# Substitutions in an antibody Fv directed at SdhE

A lone tyrosine, set in a helix between lysines and just ahead of an arginine-rich loop, distinguished the site addressed on the FAD assembly factor SdhE from Pseudomonadota. The binder was an antibody Fv, numbered here sequentially along each chain. All structures and changes in binding were computed, and none was measured.

Target: MTNQALIKQIQYKFRRGLRETDILFEKFQANHFNSLTENELEELNQILEKTDQDMLALYIEKQCKNPTELEKKIMNYL

Starting design: VH: QVQLQESGAEVMKPGASVKISCKATGYSVSDNYMEWVKQRPGHGLEWIGEIRPYNGRTYYNEKFKGKATFTADTSSNTAYMQLSSLTSEDSAVYYCARLDNERAYWGQGTTLTVSS VL: DIELTQSPATLSVTPGDSVSLSCRASQSIELLLHWYQQKSHESPRLLIKYASELLSGIPSRFSGSGSGTDFTLSINSVETEDFGMYFCQQVDGLPFTFGGGTKLEIK

Structure prediction before any mutation:
């Protein structure tokens, strides 16, 4: 997958069906998205495949036990 | 369970304005965005645009700028679309929808007929 | 705006036939295409997201393929409940746009 194709998918996936996750990723996108490495973009694309309920539990309710460096960056925008 | 209930069918004269409502149940309209779609026989489906009620931001398809205006009222849990300066080309079924990457929720559609 | 062209406009088939519906984009949209079914007097129903990902609860006889500009919805062994309209939607660029639809009807 090209870097541009990956970015386009991520940008569409930032549109969340739950307010809490929608706000979280809007803030993350505004502050960090342009600085991500290709490896971080690949990881982000996979993270955004999670359901909003899984993300609520993991990131907003802080049930992620071993967060990656990218996941830590995401959770900073709570 | 999420449900979107639209207002009933409308018959309007050219030049008038109409306001179509979309009442949400099972969630608060301030909790997410709402999209609007037009469907005419022979023209398929047209995405009109979206509103995010929690911050009031809107995006309109250029084709519908000046025609459609989105609002929301959190006290009644209802989103609205106003169509102005009606012509026969505005005769269509209008859907409110909440389209996320996991599911799609659609209103039942509101039929608008514009005739003299 | 990104245009989506669906063909054929109408497909007349007998239950049990296998069919393919085409959606062609005016520019590359990568995998950012969704497929909807709409039965008479009903709202659209999402079947497939991102060209090939079948939504939960959709029968496995439905499948999607393609990338870039050429996309296909396939129905293996059409059932009577499958008759209706099928639309593709691109979500690569605003405004989002739909194809003109393919009517699947009984022969």
């Amino acid at each position: 997958m090209t870097n541009q194709a990956l970015i386009k998918q991520i940008q569409y996936k930032f549109r969340r069906g739950l307010r809490e996750t929608d706000i979280l990723f809007e803030k993350f996108q505004a502050n960090h998205f342009n600085s991500l490495t290709e490896n971080e973009l690949e990881e982000l694309n996979q993270i955004l495949e999670k359901t909003d309920q899984d993300m609520l539990a993991l990131y907003i309710e802080k049930q992620c036990k071993n967060p990656t460096e990218l996941e830590k960056k995401i959770m900073n925008y709570l | 369970q999420v449900q979107l209930q639209e207002s009933g069918a409308e018959v309007m004269k050219p030049g008038a304005s109409v306001k179509i409502s979309c009442k949400a149940t099972g969630y608060s309209v301030s909790d997410n965005y709402m999209e609007w779609v037009k469907q005419r026989p022979g023209h398929g489906l047209e995405w009109i645009g979206e509103i995010r009620p929690y911050n009031g931001r809107t995006y309109y398809n250029e084709k519908f700028k000046g025609k459609a205006t989105f609002t929301a009222d959190t006290s009644s849990n209802t989103a609205y679309m106003q169509l102005s300066s009606l012509t026969s080309e505005d005769s269509a079924v209008y859907y409110c929808a909440r389209l996320d990457n996991e599911r799609a929720y659609w209103g039942q559609g509101t039929t608008l007929t514009v005739s003299s | 705006d990104i245009e989506l062209t669906q063909s054929p406009a109408t497909l007349s088939v007998t239950p049990g036939d296998s069919v393919s519906l085409s959606c062609r984009a005016s520019q590359s949209i990568e995998l950012l295409l969704h497929w909807y079914q709409q039965k008479s007097h009903e709202s659209p129903r999402l079947l497939i997201k991102y060209a090939s990902e079948l939504l939960s609860g959709i029968p496995s006889r439905f499948s999607g393929s393609g990338s870039g500009t050429d996309f296909t919805l396939s129905i293996n062994s059409v059932e009577t409940e499958d008759f209706g309209m099928y639309f593709c939607q691109q979500v690569d660029g605003l405004p989002f746009t739909f194809g003109g639809g393919t009517k699947l009807e009984i022969k």

At the start, the light chain lay along the helix bearing target Lys8 and Tyr12. The heavy chain covered the following loop, formed salt bridges with target Arg15 and Asp22, and reached target Thr51 and Asp52.

## Round 1

Changing heavy tyrosine 54 to glycine and light aspartate 92 to asparagine lowered predicted affinity. The tyrosine, in CDR-H2, had hydrogen-bonded to target Asp22, and the aspartate, in CDR-L3, had formed a salt bridge with target Lys8. Neither replacement could make the same interaction, and the variant could not be placed reliably.

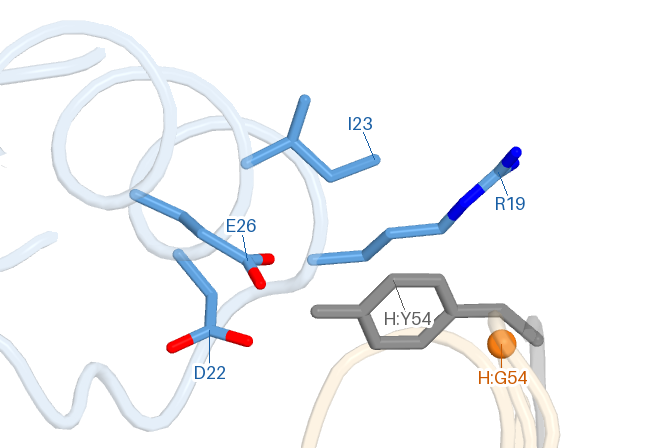
Heavy tyrosine 54 to glycine, overlaid on the earlier pose near target Arg19 and Asp22, with the old side chain gray, the new residue orange and target residues blue. Dashes in these pictures mark polar contacts in a single prediction; the text goes by what most predictions agree on, which may be fewer bonds.

## Round 2

Heavy tyrosine 54 to glycine, now with light aspartate 92 to serine, also ranked worse than the starting design. The binding mode was again uncertain. Serine, like asparagine, offered target Lys8 no charge, but the shared glycine could equally have explained both results.

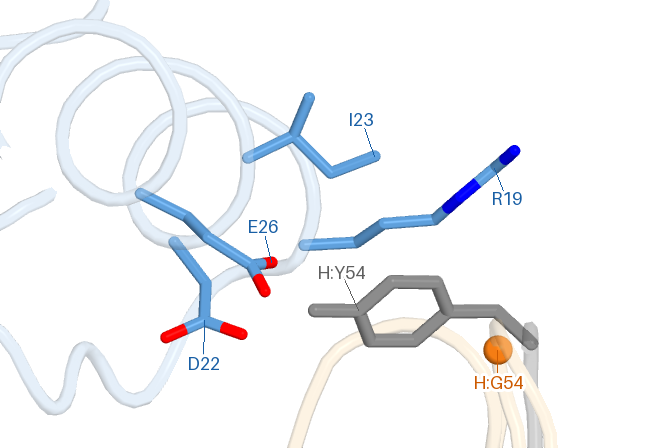
Heavy tyrosine 54 to glycine, overlaid on the earlier pose near target Asp22 and Glu26.

## Round 3

Heavy serine 30 to alanine and light valine 91 to threonine were predicted to be tolerated. The serine had only grazed target Arg19, and threonine, close to valine in shape, still rested against target Tyr12. Light Leu32 gained contact with that tyrosine, while heavy Tyr33 lost contact with target Arg15. The starting design remained the running best.

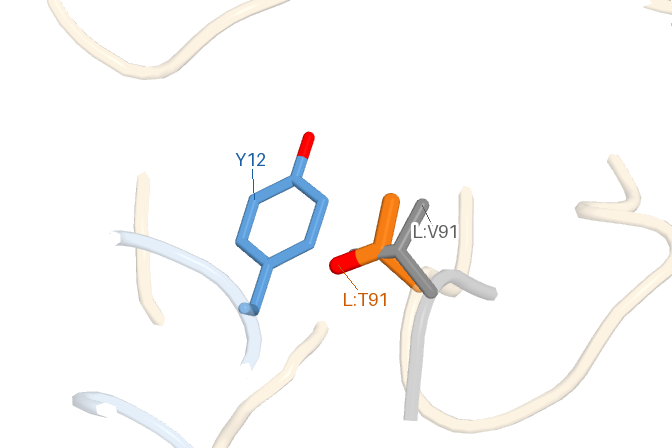
Light valine 91 to threonine beside target Tyr12.

## Round 4

With heavy arginine 52 to aspartate and heavy asparagine 101 to aspartate, predicted affinity fell. No dependable pose emerged. The arginine, although close to the like-charged target Arg15, had formed a salt bridge with target Asp22, so reversing its charge plausibly introduced repulsion. The asparagine had only brushed target Lys13, Arg16 and Leu48.

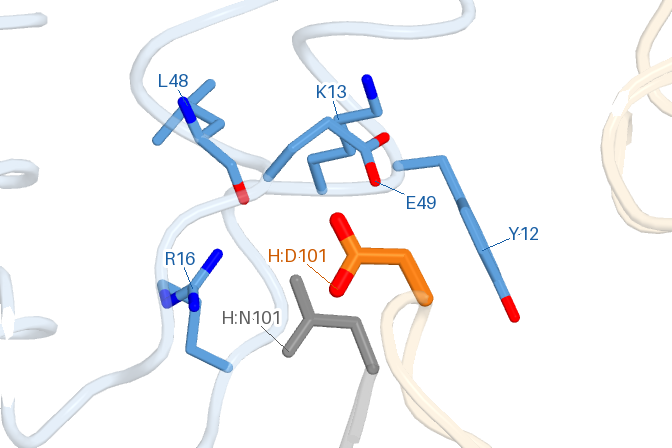
Heavy asparagine 101 to aspartate near target Lys13, Arg16 and Leu48.

## Round 5

Heavy tyrosine 54 to histidine and heavy asparagine 55 to histidine left predicted affinity about level. Heavy His54, still a ring able to donate a hydrogen bond, kept the bond to target Asp22 and lay against Arg19. Heavy His55 bonded to target Asp22 and Glu26, where asparagine had made no lasting contact. The added bonds brought no net gain, and the pair was not kept.

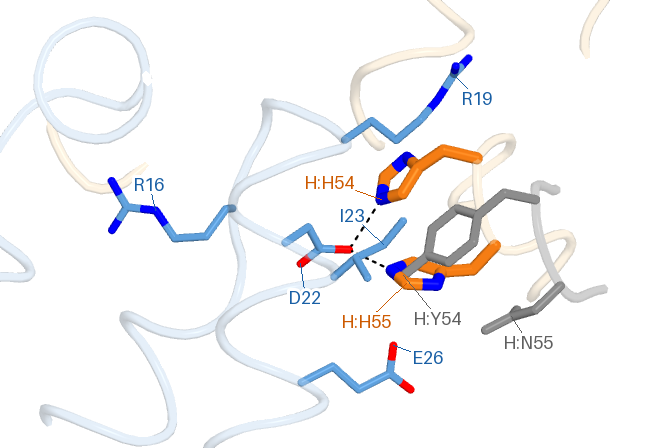
Histidine substitutions at heavy 54 and 55 near target Arg19, Asp22 and Glu26.

## Round 6

Heavy asparagine 101 to histidine and heavy glutamate 102 to leucine, both in CDR-H3, raised predicted affinity. Where asparagine had made only glancing contacts, histidine packed against target Tyr12 and Lys13 and hydrogen-bonded to Arg16 and the Leu48 backbone. The glutamate had bonded to the backbone of target Asp52 but sat near its negative charge. Leucine gave up that bond, removed the likely repulsion and lay against target Glu49 and Thr51. The variant became the running best.

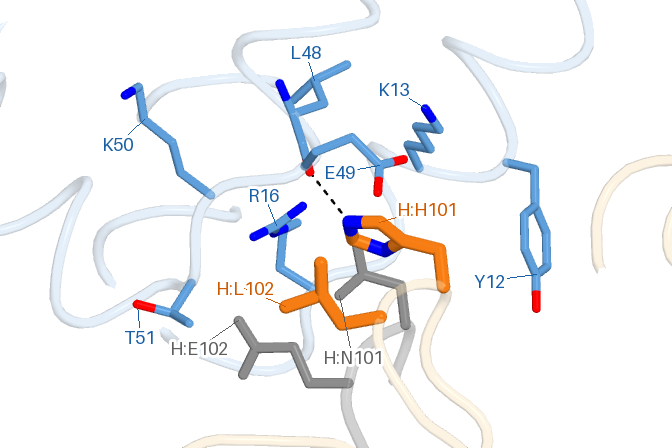
Heavy asparagine 101 to histidine and glutamate 102 to leucine among target Tyr12, Arg16, Leu48 and Glu49.

## Round 7

Heavy tyrosine 54 to leucine with light serine 28 to asparagine gave a poorer predicted binder. In the running best, the tyrosine spanned target Gly17, Leu18, Arg19 and Asp22. Leucine reached only Arg19 and could not hydrogen-bond to Asp22, and heavy Asp31 also lost contact with target Leu18. Light position 28 skimmed target Lys8 either way, making the heavy substitution the likelier cause.

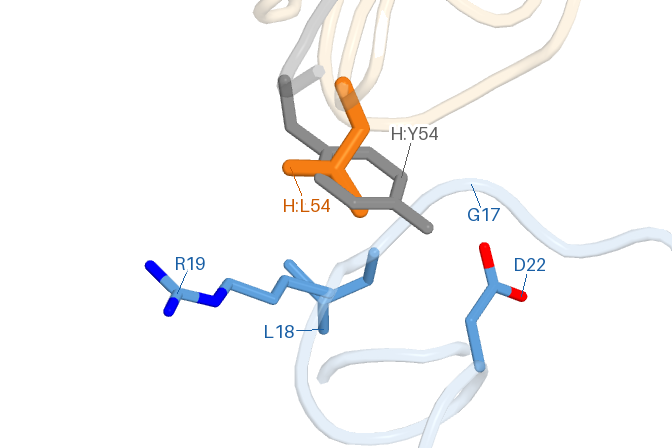
Heavy tyrosine 54 to leucine beside target Gly17, Leu18, Arg19 and Asp22.

## Round 8

Predicted affinity decreased with heavy histidine 101 to asparagine and heavy leucine 102 to alanine. Asparagine kept contact with target Lys13 and the Leu48 backbone but lost Tyr12 and Arg16, while alanine scarcely reached target Glu49. Both smaller side chains appeared to underfill this region, although their effects were not separated.

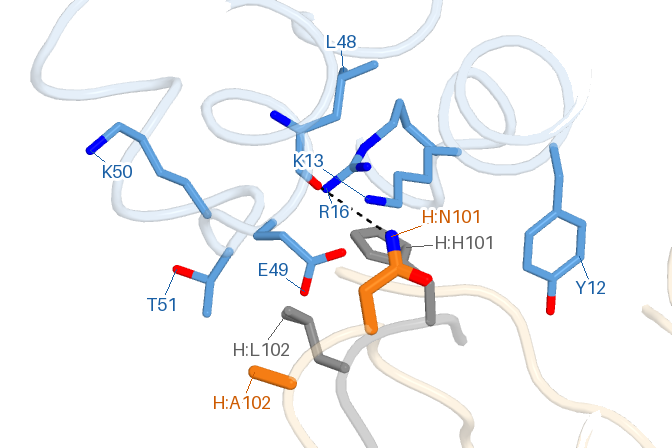
Heavy histidine 101 to asparagine and leucine 102 to alanine near target Tyr12, Arg16 and Glu49.

## Round 9

Light leucine 31 to phenylalanine and light aspartate 92 to asparagine were predicted to be damaging. The leucine had covered target Met1 and Ala5, whereas the bulkier ring found no stable contact. Asparagine lost the salt bridge to target Lys8. Heavy Asp31 and Asn32 gained hydrogen bonds to the target backbone, but heavy His101 lost its bond to target Arg16.

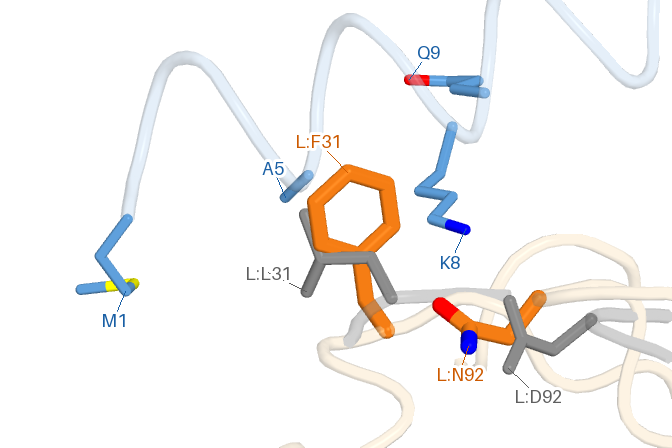
Light leucine 31 to phenylalanine and aspartate 92 to asparagine near target Met1, Ala5 and Lys8.

## Round 10

The combination of heavy tyrosine 54 to histidine and light leucine 32 to tyrosine ranked far worse. Its pose was unreliable. Histidine had been tolerated at heavy 54 in round 5, albeit with different partners, so suspicion fell on the light substitution. Leucine had fitted against target Lys8 and Gln9, where tyrosine may have been too large.

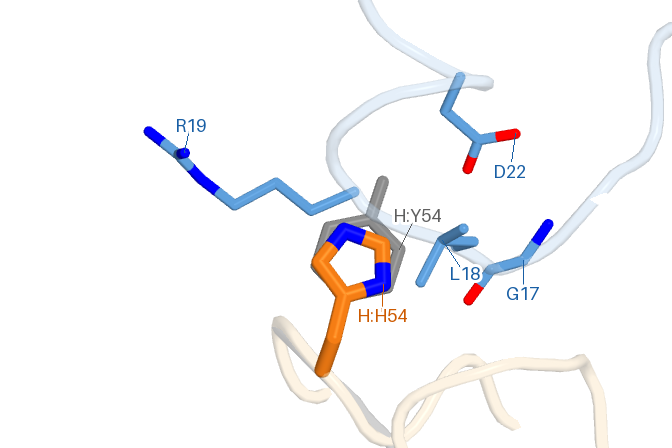
Heavy tyrosine 54 to histidine, overlaid on the earlier pose near target Arg19 and Asp22.

## Round 11

Heavy leucine 102 to phenylalanine and light tyrosine 50 to arginine made predicted affinity fall sharply. No trustworthy pose was found. The tyrosine, in CDR-L2, had rested on target Gln9, Tyr12 and Lys13, and arginine would have put a positive charge near that lysine. Phenylalanine may also have crowded target Glu49 and Thr51.

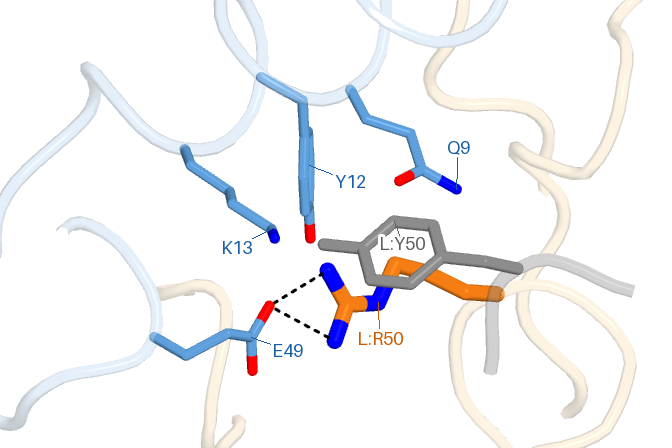
Light tyrosine 50 to arginine near target Gln9, Tyr12 and Lys13.

## Round 12

Predicted affinity rose with heavy valine 29 to isoleucine and heavy aspartate 100 to serine, and both were carried forward. Neither original residue touched the target consistently, nor did the isoleucine, and serine only grazed target Tyr12. The contacts did not explain the gain, which may have reflected loop conformation.

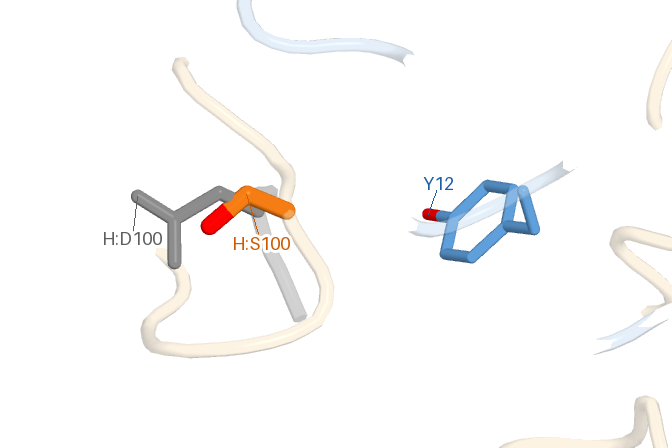
Heavy aspartate 100 to serine near target Tyr12.

## Round 13

Light glutamate 30 to leucine with light phenylalanine 96 to leucine ranked worse. Light Leu30 kept contact with target Ala5 and Lys8 and added Gln4, but removed a negative charge near the lysine. The phenylalanine had packed against target Tyr12 and Arg15, whereas leucine only brushed Arg15. A new salt bridge from heavy Glu35 to that arginine apparently did not compensate.

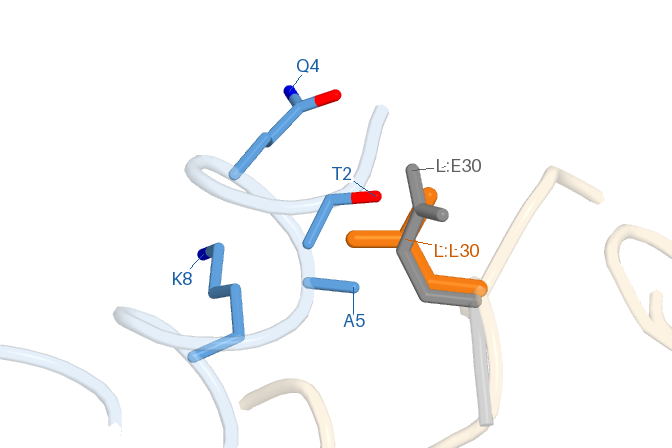
Light glutamate 30 to leucine beside target Gln4, Ala5 and Lys8.

## Round 14

Heavy asparagine 32 to histidine and heavy asparagine 55 to aspartate were predicted to be advantageous, giving a new running best. Position 32, in CDR-H1, went from faint contacts with target Arg16, Gly17 and Asp52 to a backbone-to-backbone hydrogen bond with Gly17. Any benefit from the histidine side chain was therefore probably indirect. Heavy position 55 made no persistent contact before or after.

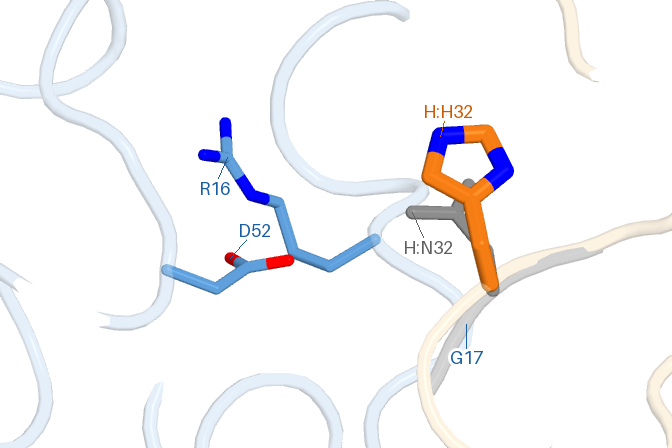
Heavy asparagine 32 to histidine near target Arg16, Gly17 and Asp52.

## Round 15

Heavy tyrosine 33 to glycine and light aspartate 92 to alanine produced a far poorer predicted binder. The tyrosine had covered target Arg15, Arg16 and Gly17, while glycine kept only a trace of contact with Gly17. Alanine lost target Lys8 altogether. Heavy Arg52 gained a salt bridge to target Glu26, but heavy Asp55 came close to the same acid, and heavy Tyr54 lost contact with target Gly17 and Leu18.

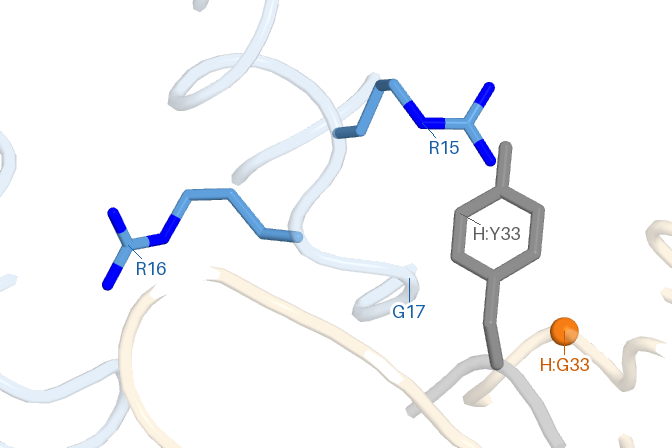
Heavy tyrosine 33 to glycine beside target Arg15, Arg16 and Gly17.

## What the predictions favored

The best design overall came from round 14 and ranked far better than the start, with a confidently modelled interface. It carried heavy Ile29, His32, Asp55, Ser100, His101 and Leu102, and an unchanged light chain.

Final design: VH: QVQLQESGAEVMKPGASVKISCKATGYSISDHYMEWVKQRPGHGLEWIGEIRPYDGRTYYNEKFKGKATFTADTSSNTAYMQLSSLTSEDSAVYYCARLSHLRAYWGQGTTLTVSS VL: DIELTQSPATLSVTPGDSVSLSCRASQSIELLLHWYQQKSHESPRLLIKYASELLSGIPSRFSGSGSGTDFTLSINSVETEDFGMYFCQQVDGLPFTFGGGTKLEIK

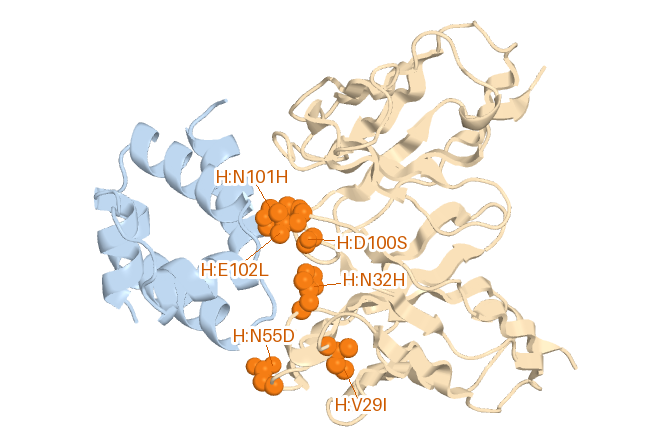
The final complex, with the target pale blue, the binder pale orange and side chains differing from the start as orange spheres.

Because substitutions came in pairs, preferences at single positions remained inferences. The predictions favored rings around target Tyr12 and the Arg15 to Gly17 loop, supplied by heavy Tyr33 and His101 and light Tyr50 and Phe96. They also favored complementary charges: light Asp92 for target Lys8, heavy Glu50 for target Arg15 and heavy Arg52 for target Asp22. That aspartate was best served by a hydrogen-bonding ring at heavy 54, either tyrosine or, alongside heavy His55, histidine. Leucine suited heavy 102 beside target Glu49, and light 31 and 32 along the first helix.

The changes to avoid, by these predictions, were stripping the contacting rings, neutralizing light 92, placing like charges near target Lys13, Asp22 or Asp52, and putting bulky aromatics in place of those three leucines.